# Antibody Fv design against an Acinetobacter baumannii protein

The target is the surface-adhesin protein E-like domain-containing protein of Acinetobacter baumannii.

Target sequence: MKKVLICLSTITVTSNTVAANWGFFLESNGVKQYLDRDSLNIDSKKNTVSYWEKREGKLGTEKGKKVSKYLALNKFYCNDNAYQIIEFHTYDASGLAITNVIQPSSKIRIVPDSISEDMYLAACEDTKK

Starting Fv, numbered sequentially along each chain: VH: QVQLQESGPGLVKPSETLSLTCTVSGFSVSDYNLHWVRQAPGKGLEWLGVITSSGRTYYNTPFTSRLTISVDTSKNQFSLKLSSVTAADTAVYYCARFKSRVLDHWGQGTLVTVSS VL: EIVLTQSPDFQSVTPKEKVTITCRASQSVNSRFHWYQQKPDQSPKLLIKHIPFHASGIPSRFSGSGSGTDFTLTINSLEAEDAATYYCQQVMSKPLTFGQGTKLEIK

The two are predicted to dock like this:
Amino acid sequence: MKKVLICLSTITVTSNTVAANWGFFLESNGVKQYLDRDSLNIDSKKNTVSYWEKREGKLGTEKGKKVSKYLALNKFYCNDNAYQIIEFHTYDASGLAITNVIQPSSKIRIVPDSISEDMYLAACEDTKK
Amino acid sequence: QVQLQESGPGLVKPSETLSLTCTVSGFSVSDYNLHWVRQAPGKGLEWLGVITSSGRTYYNTPFTSRLTISVDTSKNQFSLKLSSVTAADTAVYYCARFKSRVLDHWGQGTLVTVSS
Amino acid sequence: EIVLTQSPDFQSVTPKEKVTITCRASQSVNSRFHWYQQKPDQSPKLLIKHIPFHASGIPSRFSGSGSGTDFTLTINSLEAEDAATYYCQQVMSKPLTFGQGTKLEIK
């Protein structure tokens, strides 16, 4: 179990030094989804692909606040038809964080006709399936 | 290595049937949707049709009465027949594999000329 | 049928310039939108897939962007080997359709 570490002192530096290069990917059910072209990380040996995504639009509410933005680091397991949410963050309209989860999820099987399937098919190449 | 290669006669007379075969290696024709695309000299790309991994076919509207796409699993090949050809059917013909919703590999193309 | 309209049809460009090619779809195609490069006397080669993703082996100077019905292919520092015709494509619905093509030539 990883210890939770609060890294407040470097936040402004990380946002500027890791400036996102958002590319539109798709829109479904009132939600627009983008990926950060500069965060793309390919591990050819394990056949995994990871990158940051951003979602905007009809994201619902959390803790009584309307969610304005969702950011997540996703890792796709191209051999396993699965992915993992490594971390995710939600924000209100003023840019204040609502939820921050830095503990990786379990592997999630790709569901047919889902947004995650579209991302999986786009990110993964030359799998044996 | 994934490879596709078109073969067939380079010259076909008007009103006859154009017949091409695509020979593939590095994958099985039964595992993917397989497409034909053509390009008239100096023109853009035109989608002709597809045969799915389940054997269903879909043809672009102008070709529904003249086009047949078929597969021969034992030879790992798929084929195109276009009947009643005219000079307008002169083109380079490409076969291509559809994977993950993209035409990821194409053959080299073969020029077919329709001439009296 | 989804019509794709590219602009420009032709562009004469100088090496190291930034080049922008646009493609407009007659209706939304989401992530089912790709770019192909075709050099003289060669078959088309997958260049950009699913809007922003590079195909294997494609240099970083190429980038894809767009949303809704308006899409852009950018070459940030043109090289002589980039002289080719570029096609956008949608696979949202049958028939699959291509844009009419954009030919880039080197001055």

The structures and binding effects described here, however plausible, are computed predictions and have not been measured.

## Light-chain CDR-L1 and CDR-L2

The first step combines light-chain N30S and F53S. Relative to the starting design, which serves as the baseline, the pair is predicted to strongly disfavor complex formation. Before the edits, Asn30 in CDR-L1 rests against target Leu26 and hydrogen-bonds to the backbone of Glu27, while Phe53 in CDR-L2 lies among target Phe25, Leu35, Tyr51, Ala122 and Ala123. Serine is probably too short for either role, but the variant cannot be placed reliably on the target, so its contacts are unknown.

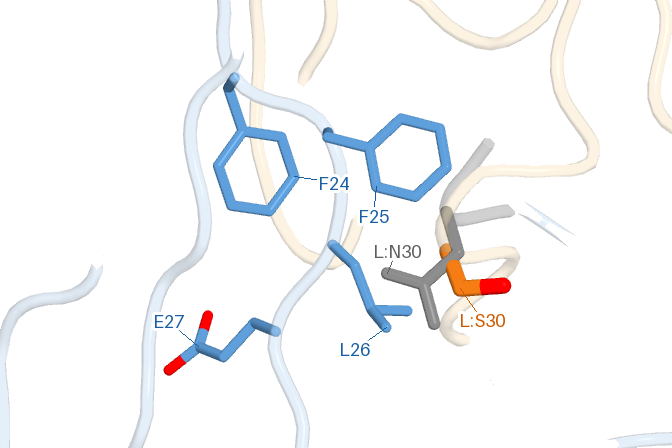
Light-chain N30S beside target Leu26 and Glu27, with the old side chain in gray, the new one in orange and target residues in blue. The close-ups each come from a single predicted structure, whose polar contacts are dashed; some don't hold up in repeat predictions, and the text doesn't count them.

Light-chain I51L with F53P, both in CDR-L2, seems to hurt predicted binding badly. In the baseline, light-chain Ile51 leans on target Phe24 and Phe25. Leucine keeps its hydrophobicity but moves the branch point, whereas proline at 53 removes an aromatic ring and constrains the backbone. No dependable arrangement of the complex emerges, and this step cannot separate the two effects.

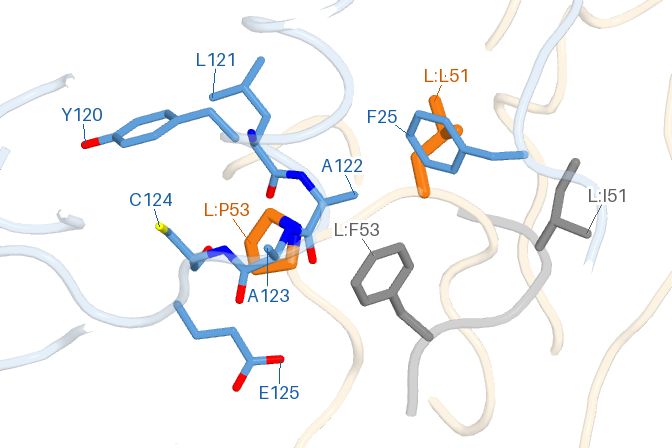
Light-chain I51L and F53P, overlaid on the earlier design's pose, near target Phe25, Ala122 and Ala123.

Evaluated alone, light-chain N30S greatly hurts predicted binding. The model again finds no convincing placement, this time because of a single edit. Serine is also polar, so the likely problem is reach: the longer asparagine can both touch target Leu26 and offer its amide to the Glu27 backbone. The starting design remains the baseline.

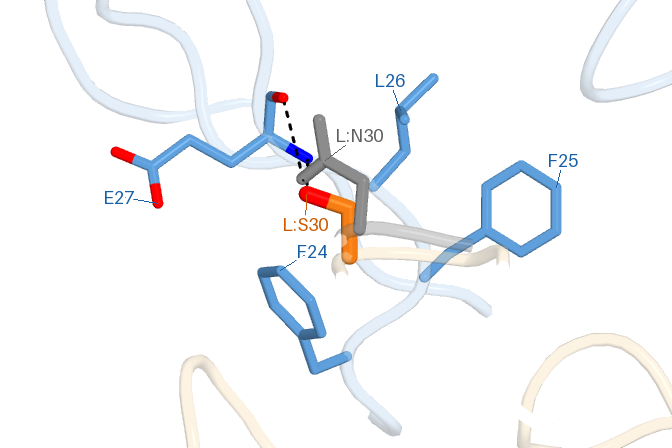
Light-chain N30S with target Phe24, Phe25, Leu26 and Glu27.

The binder is next altered by light-chain P52F in CDR-L2, and its predicted grip tightens considerably. Proline only grazes target Phe24, Phe25 and Arg37, whereas phenylalanine settles against Gly23, Leu35 and Arg37. The ring plausibly covers surface left open by the glycine's lack of a side chain, and replacing proline may also relax the loop. Although light-chain Ser67 loses contact with target Phe24, P52F is carried into the new baseline.

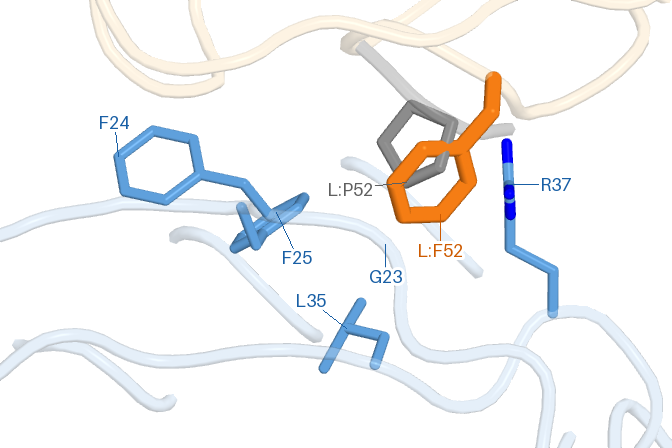
Light-chain P52F with target Gly23, Phe25, Leu35 and Arg37.

## Heavy-chain CDR-H3 and the target's C-terminal tail

After heavy-chain K99G and D104S, both in CDR-H3, predicted binding is much improved. Lys99 gives up a salt bridge to target Asp126 and a hydrogen bond to the Thr127 backbone, and the glycine hardly meets the target. In exchange, Ser104 hydrogen-bonds to target Asp126, where the former aspartate makes no lasting contact. CDR-H1 also engages: heavy-chain Asp31 forms a salt bridge with target Lys128, and heavy-chain Tyr32 bonds to the backbone of target Asp126.

Removing a long side chain and a negative charge may let the tail settle more closely against the heavy chain, although neither edit can be credited alone. Both join P52F in the baseline.

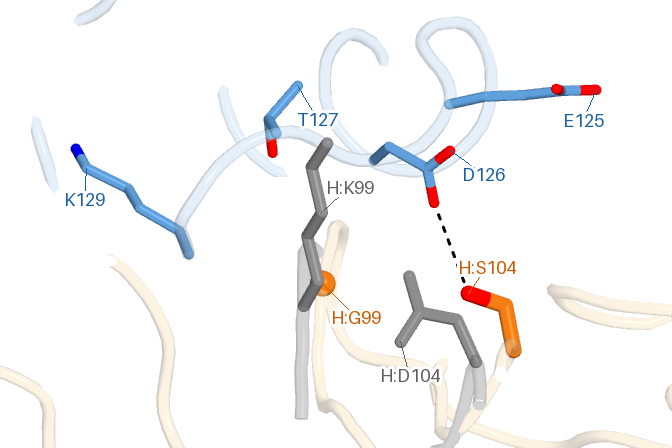
Heavy-chain K99G and D104S near target Asp126, Thr127 and Lys129.

## Aromatic residues in CDR-L2 and CDR-H1

Relative to this baseline, light-chain F53P is predicted to strongly disfavor complex formation. The phenylalanine lies against target Leu35, Tyr51 and Ala122, spanning strands and helix, while proline makes no persistent contact. Elsewhere, light-chain Lys49 gains contacts with the target helix, but heavy-chain Tyr32 and Ser104 lose their hydrogen bonds to target Asp126. This hydrophobic patch appears to need a large ring, though proline may also distort the loop. Phe53 stays.

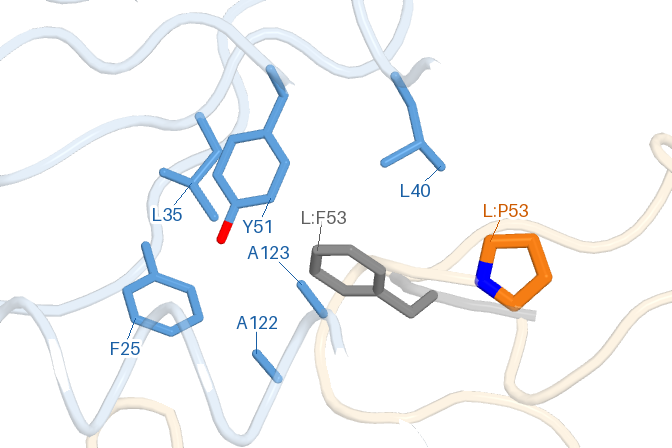
Light-chain F53P facing target Leu35, Tyr51 and Ala122.

Heavy-chain Y32W in CDR-H1 seems roughly neutral for predicted binding. Tyrosine bonds to the backbone of target Asp126 and touches Lys128; tryptophan drops the bond and lies along Asp126, Thr127 and Lys128. Heavy-chain Ser100 also loses contact with target Leu121. The broader ring may repay these losses, but without a net gain the baseline keeps tyrosine.

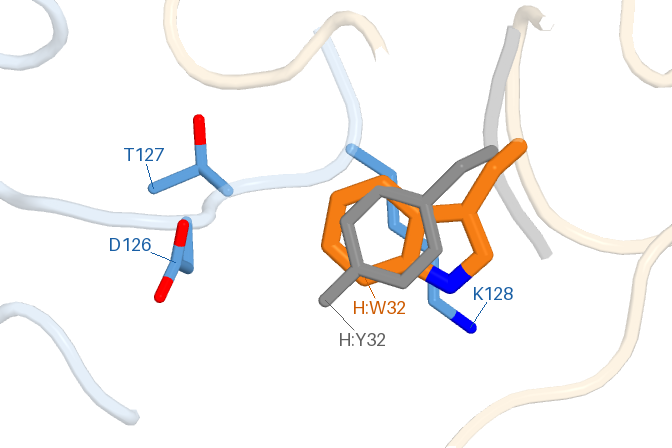
Heavy-chain Y32W alongside target Asp126, Thr127 and Lys128.

## Contacts along the target's strands and helix

Evaluated together, light-chain N30S and V91S hurt predicted binding, and neither is kept. Ser30 only brushes target Leu26 and lacks the bond to Glu27. Neighboring light-chain Ser31 loses its backbone pairing with target Phe25, although light-chain Ser67 regains target Phe24. Position 91 in CDR-L3 has no stable contact with either side chain. Given its earlier effect alone, N30S is the likelier cause.

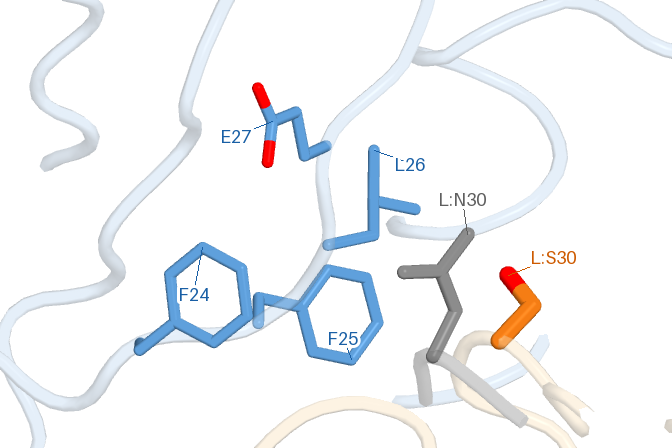
Light-chain N30S next to the target segment from Phe24 to Glu27.

When the binder is altered by heavy-chain R101D and light-chain F52E, its predicted grip loosens sharply. In the baseline, Arg101 of CDR-H3 forms salt bridges with Glu117 and Asp118 on the target helix, and Phe52 covers target Gly23, Phe25, Leu35 and Arg37. The variant has no trustworthy pose and is set aside. Presumably one new carboxylate is repelled by the acidic helix, while the other suits a largely hydrophobic surface poorly despite the nearby arginine.

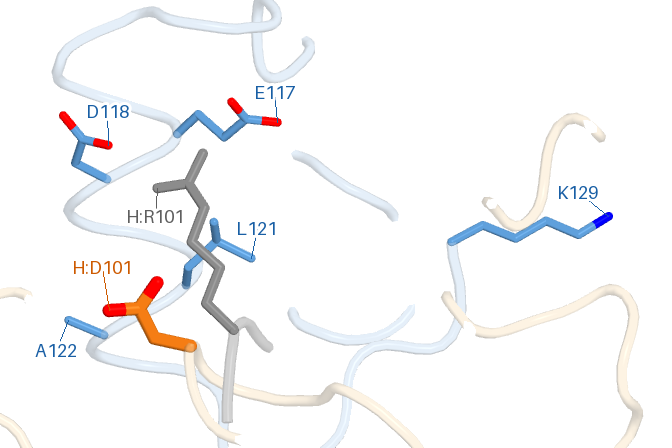
Heavy-chain R101D with target Glu117, Asp118 and Leu121.

## CDR-H3, CDR-H1 and CDR-L1 around the tail and helix

After heavy-chain F98L and G99K, predicted binding is greatly reduced. Phe98 rests on target Lys129, a contact the smaller leucine does not sustain. The restored Lys99 merely skims target Asp126 and Thr127 without recovering its original salt bridge. Heavy-chain Asp31 releases target Lys128, and heavy-chain Tyr32 loses its backbone bond. This fits the idea that a long residue at 99 crowds the tail, though the missing ring may contribute. The baseline stands.

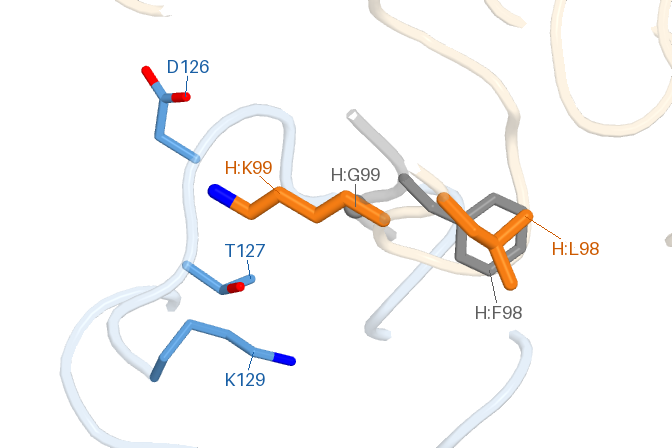
Heavy-chain F98L and G99K near target Asp126, Thr127 and Lys129.

Compared with the baseline, heavy-chain D31Q with light-chain S31M is expected to strongly disfavor complex formation. Neutral glutamine loses the salt bridge to target Lys128, and heavy-chain Tyr32 and Phe98 also lose their hold on the tail. Methionine touches target Phe25 and reaches Asp118 and Met119, but the backbone hydrogen bond to Phe25 disappears. The added packing apparently cannot replace what is lost at the two sites, and both edits are dropped.

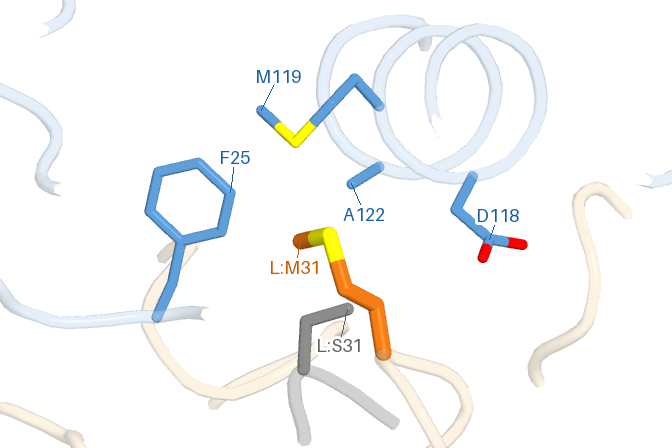
Light-chain S31M among target Phe25, Asp118, Met119 and Ala122.

Heavy-chain S100A with S104D seems to hurt predicted binding. Ser100 hydrogen-bonds to the backbones of target Cys124, Asp126 and Thr127. Alanine still touches target Leu121 and bonds to the tail through its main chain, but has no hydroxyl for that network. Asp104, meanwhile, places a negative charge near target Asp126. Either lost hydrogen bonds or repulsion could explain the decline, and both serines are retained.

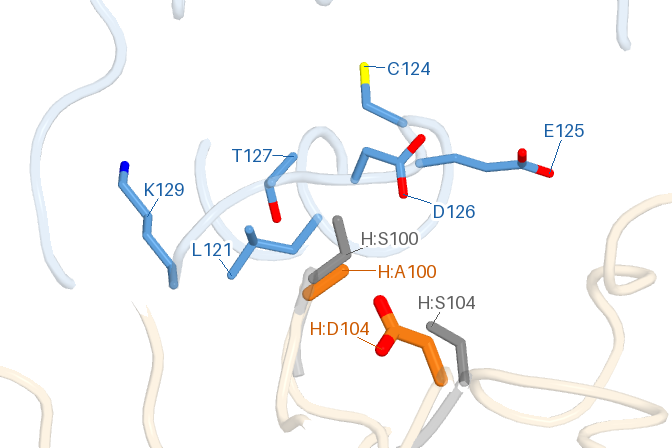
Heavy-chain S100A and S104D with target Leu121, Cys124, Asp126 and Thr127.

Evaluated singly, heavy-chain D31K hurts predicted binding and is not adopted. The salt bridge to target Lys128 vanishes, and the new lysine scarcely reaches target Lys128 or Lys129. Nearby, heavy-chain Tyr32 shifts its backbone bond from target Asp126 to Lys128, while heavy-chain Arg97 loses its salt bridge to target Asp126. An acid at position 31 therefore appears the better partner for the tail's lysines.

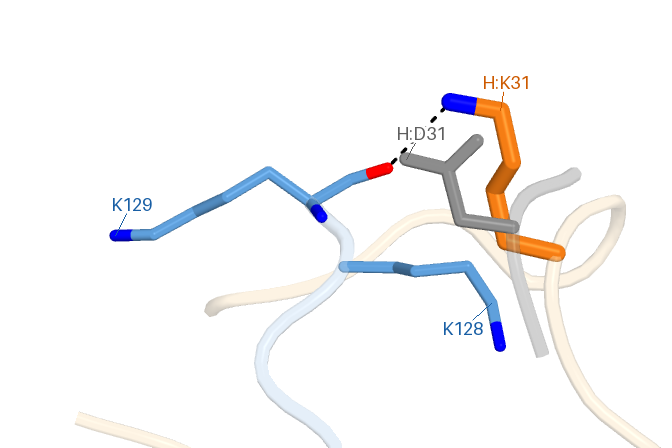
Heavy-chain D31K beside target Lys128 and Lys129.

The binder is then altered by heavy-chain R101W and light-chain R32H, which loosen its predicted grip severely. Tryptophan preserves contact with target Leu121 and the backbone bond to Lys129, but cannot form salt bridges with Glu117 and Asp118. In CDR-L1, the shorter, mostly neutral histidine likewise gives up a salt bridge to target Asp118. Packing seems insufficient when these acids are left unpaired, although each arginine's share is unresolved. Both remain in the baseline.

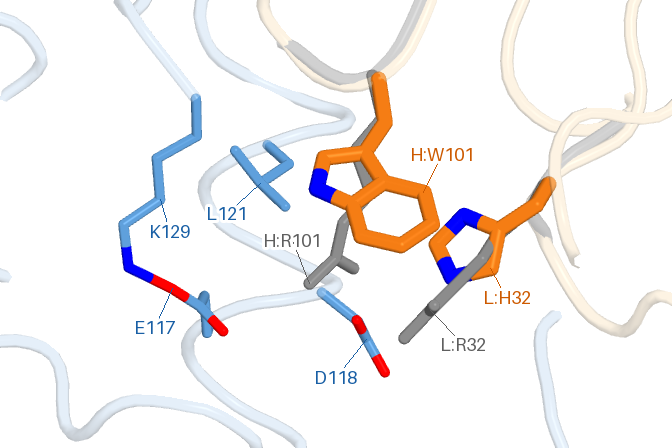
Heavy-chain R101W and light-chain R32H with target Glu117, Asp118, Leu121 and Lys129.

After heavy-chain G99A, predicted binding is essentially unchanged. Where glycine makes only glancing contact with the tail, alanine rests on target Asp126, and heavy-chain Ser104 loses its hydrogen bond to that residue. Position 99 thus seems to have room for a methyl group, and the Ser104 bond may be dispensable or offset by the new packing. The baseline keeps glycine.

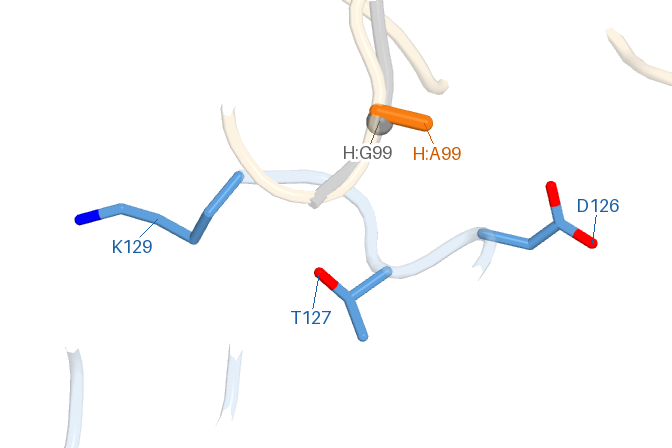
Heavy-chain G99A near target Asp126, Thr127 and Lys129.

Relative to the baseline, heavy-chain R101F with light-chain S31T is predicted to disfavor complex formation by a wide margin. With no reliable model of this complex, any explanation rests on the old contacts. Phenylalanine cannot pair with target Glu117 and Asp118, and the branched threonine might disturb the backbone bond to target Phe25. Neither edit is carried forward.

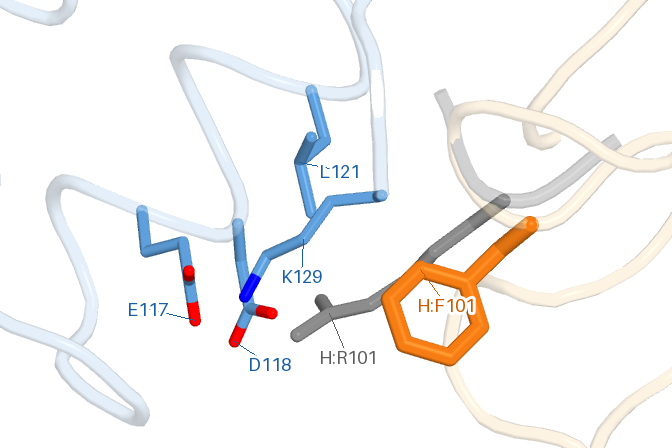
Heavy-chain R101F with target Glu117, Asp118, Leu121 and Lys129.

Heavy-chain S100G with light-chain N30S seems to hurt predicted binding, leaving the baseline in place. Glycine keeps main-chain bonds to target Thr127 but loses the hydroxyl network and the contact with Leu121. Ser30 only grazes target Phe25 and Leu26, with no bond to Glu27. Because N30S is unfavorable alone in the starting design, the cost of S100G itself remains uncertain.

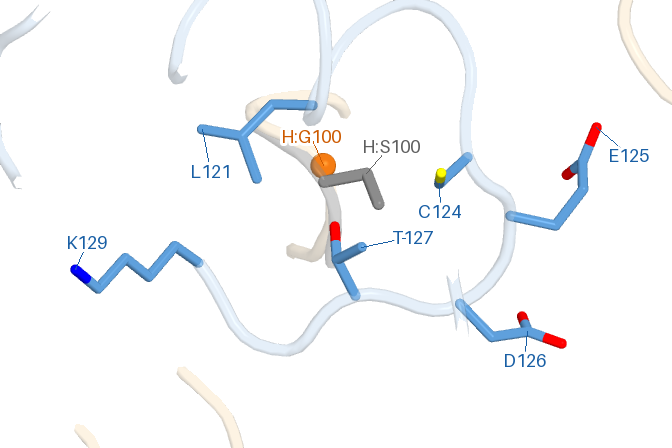
Heavy-chain S100G beside target Leu121, Cys124, Asp126 and Thr127.

## The interface as a whole

The best design carries light-chain P52F with heavy-chain K99G and D104S. It is predicted to bind far better than the starting Fv, and its interface is modelled with confidence.

Final Fv: VH: QVQLQESGPGLVKPSETLSLTCTVSGFSVSDYNLHWVRQAPGKGLEWLGVITSSGRTYYNTPFTSRLTISVDTSKNQFSLKLSSVTAADTAVYYCARFGSRVLSHWGQGTLVTVSS VL: EIVLTQSPDFQSVTPKEKVTITCRASQSVNSRFHWYQQKPDQSPKLLIKHIFFHASGIPSRFSGSGSGTDFTLTINSLEAEDAATYYCQQVMSKPLTFGQGTKLEIK

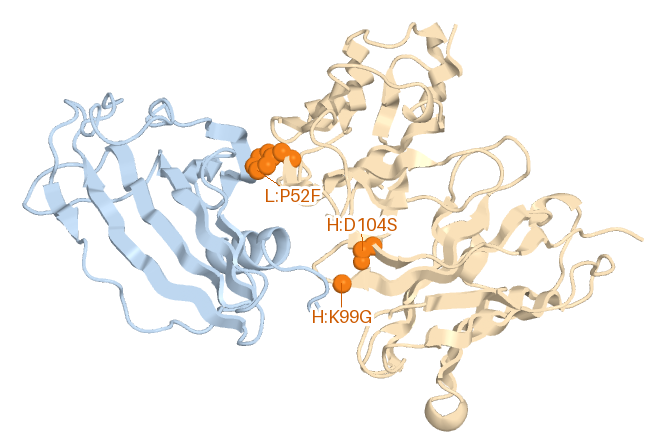
The final complex, with the target in pale blue, the binder in pale orange and the side chains that differ from the start as orange spheres.

Over the target's hydrophobic patch around Phe25, Leu35, Tyr51 and Ala122, the predictions favor aromatic rings at light-chain 52 and 53; single edits show phenylalanine to be far preferable to proline at each. Along target Phe25 to Glu27, they favor asparagine over serine at light-chain 30 and, less certainly, a small serine at light-chain 31 that permits backbone pairing.

At the acidic helix, they favor arginines at heavy-chain 101, facing target Glu117 and Asp118, and at light-chain 32, facing Asp118. That evidence comes from paired edits, but every variant replacing either arginine fares far worse.

For the tail, they favor an acid at heavy-chain 31 opposite target Lys128, either tyrosine or tryptophan at heavy-chain 32, and glycine or alanine at heavy-chain 99. Paired edits also suggest keeping heavy-chain Phe98, the hydroxyl of Ser100 and an uncharged residue at 104. The predictions argue against crowding the tail, placing like charges near target Asp126 or Lys128, and trading salt bridges for hydrophobic bulk.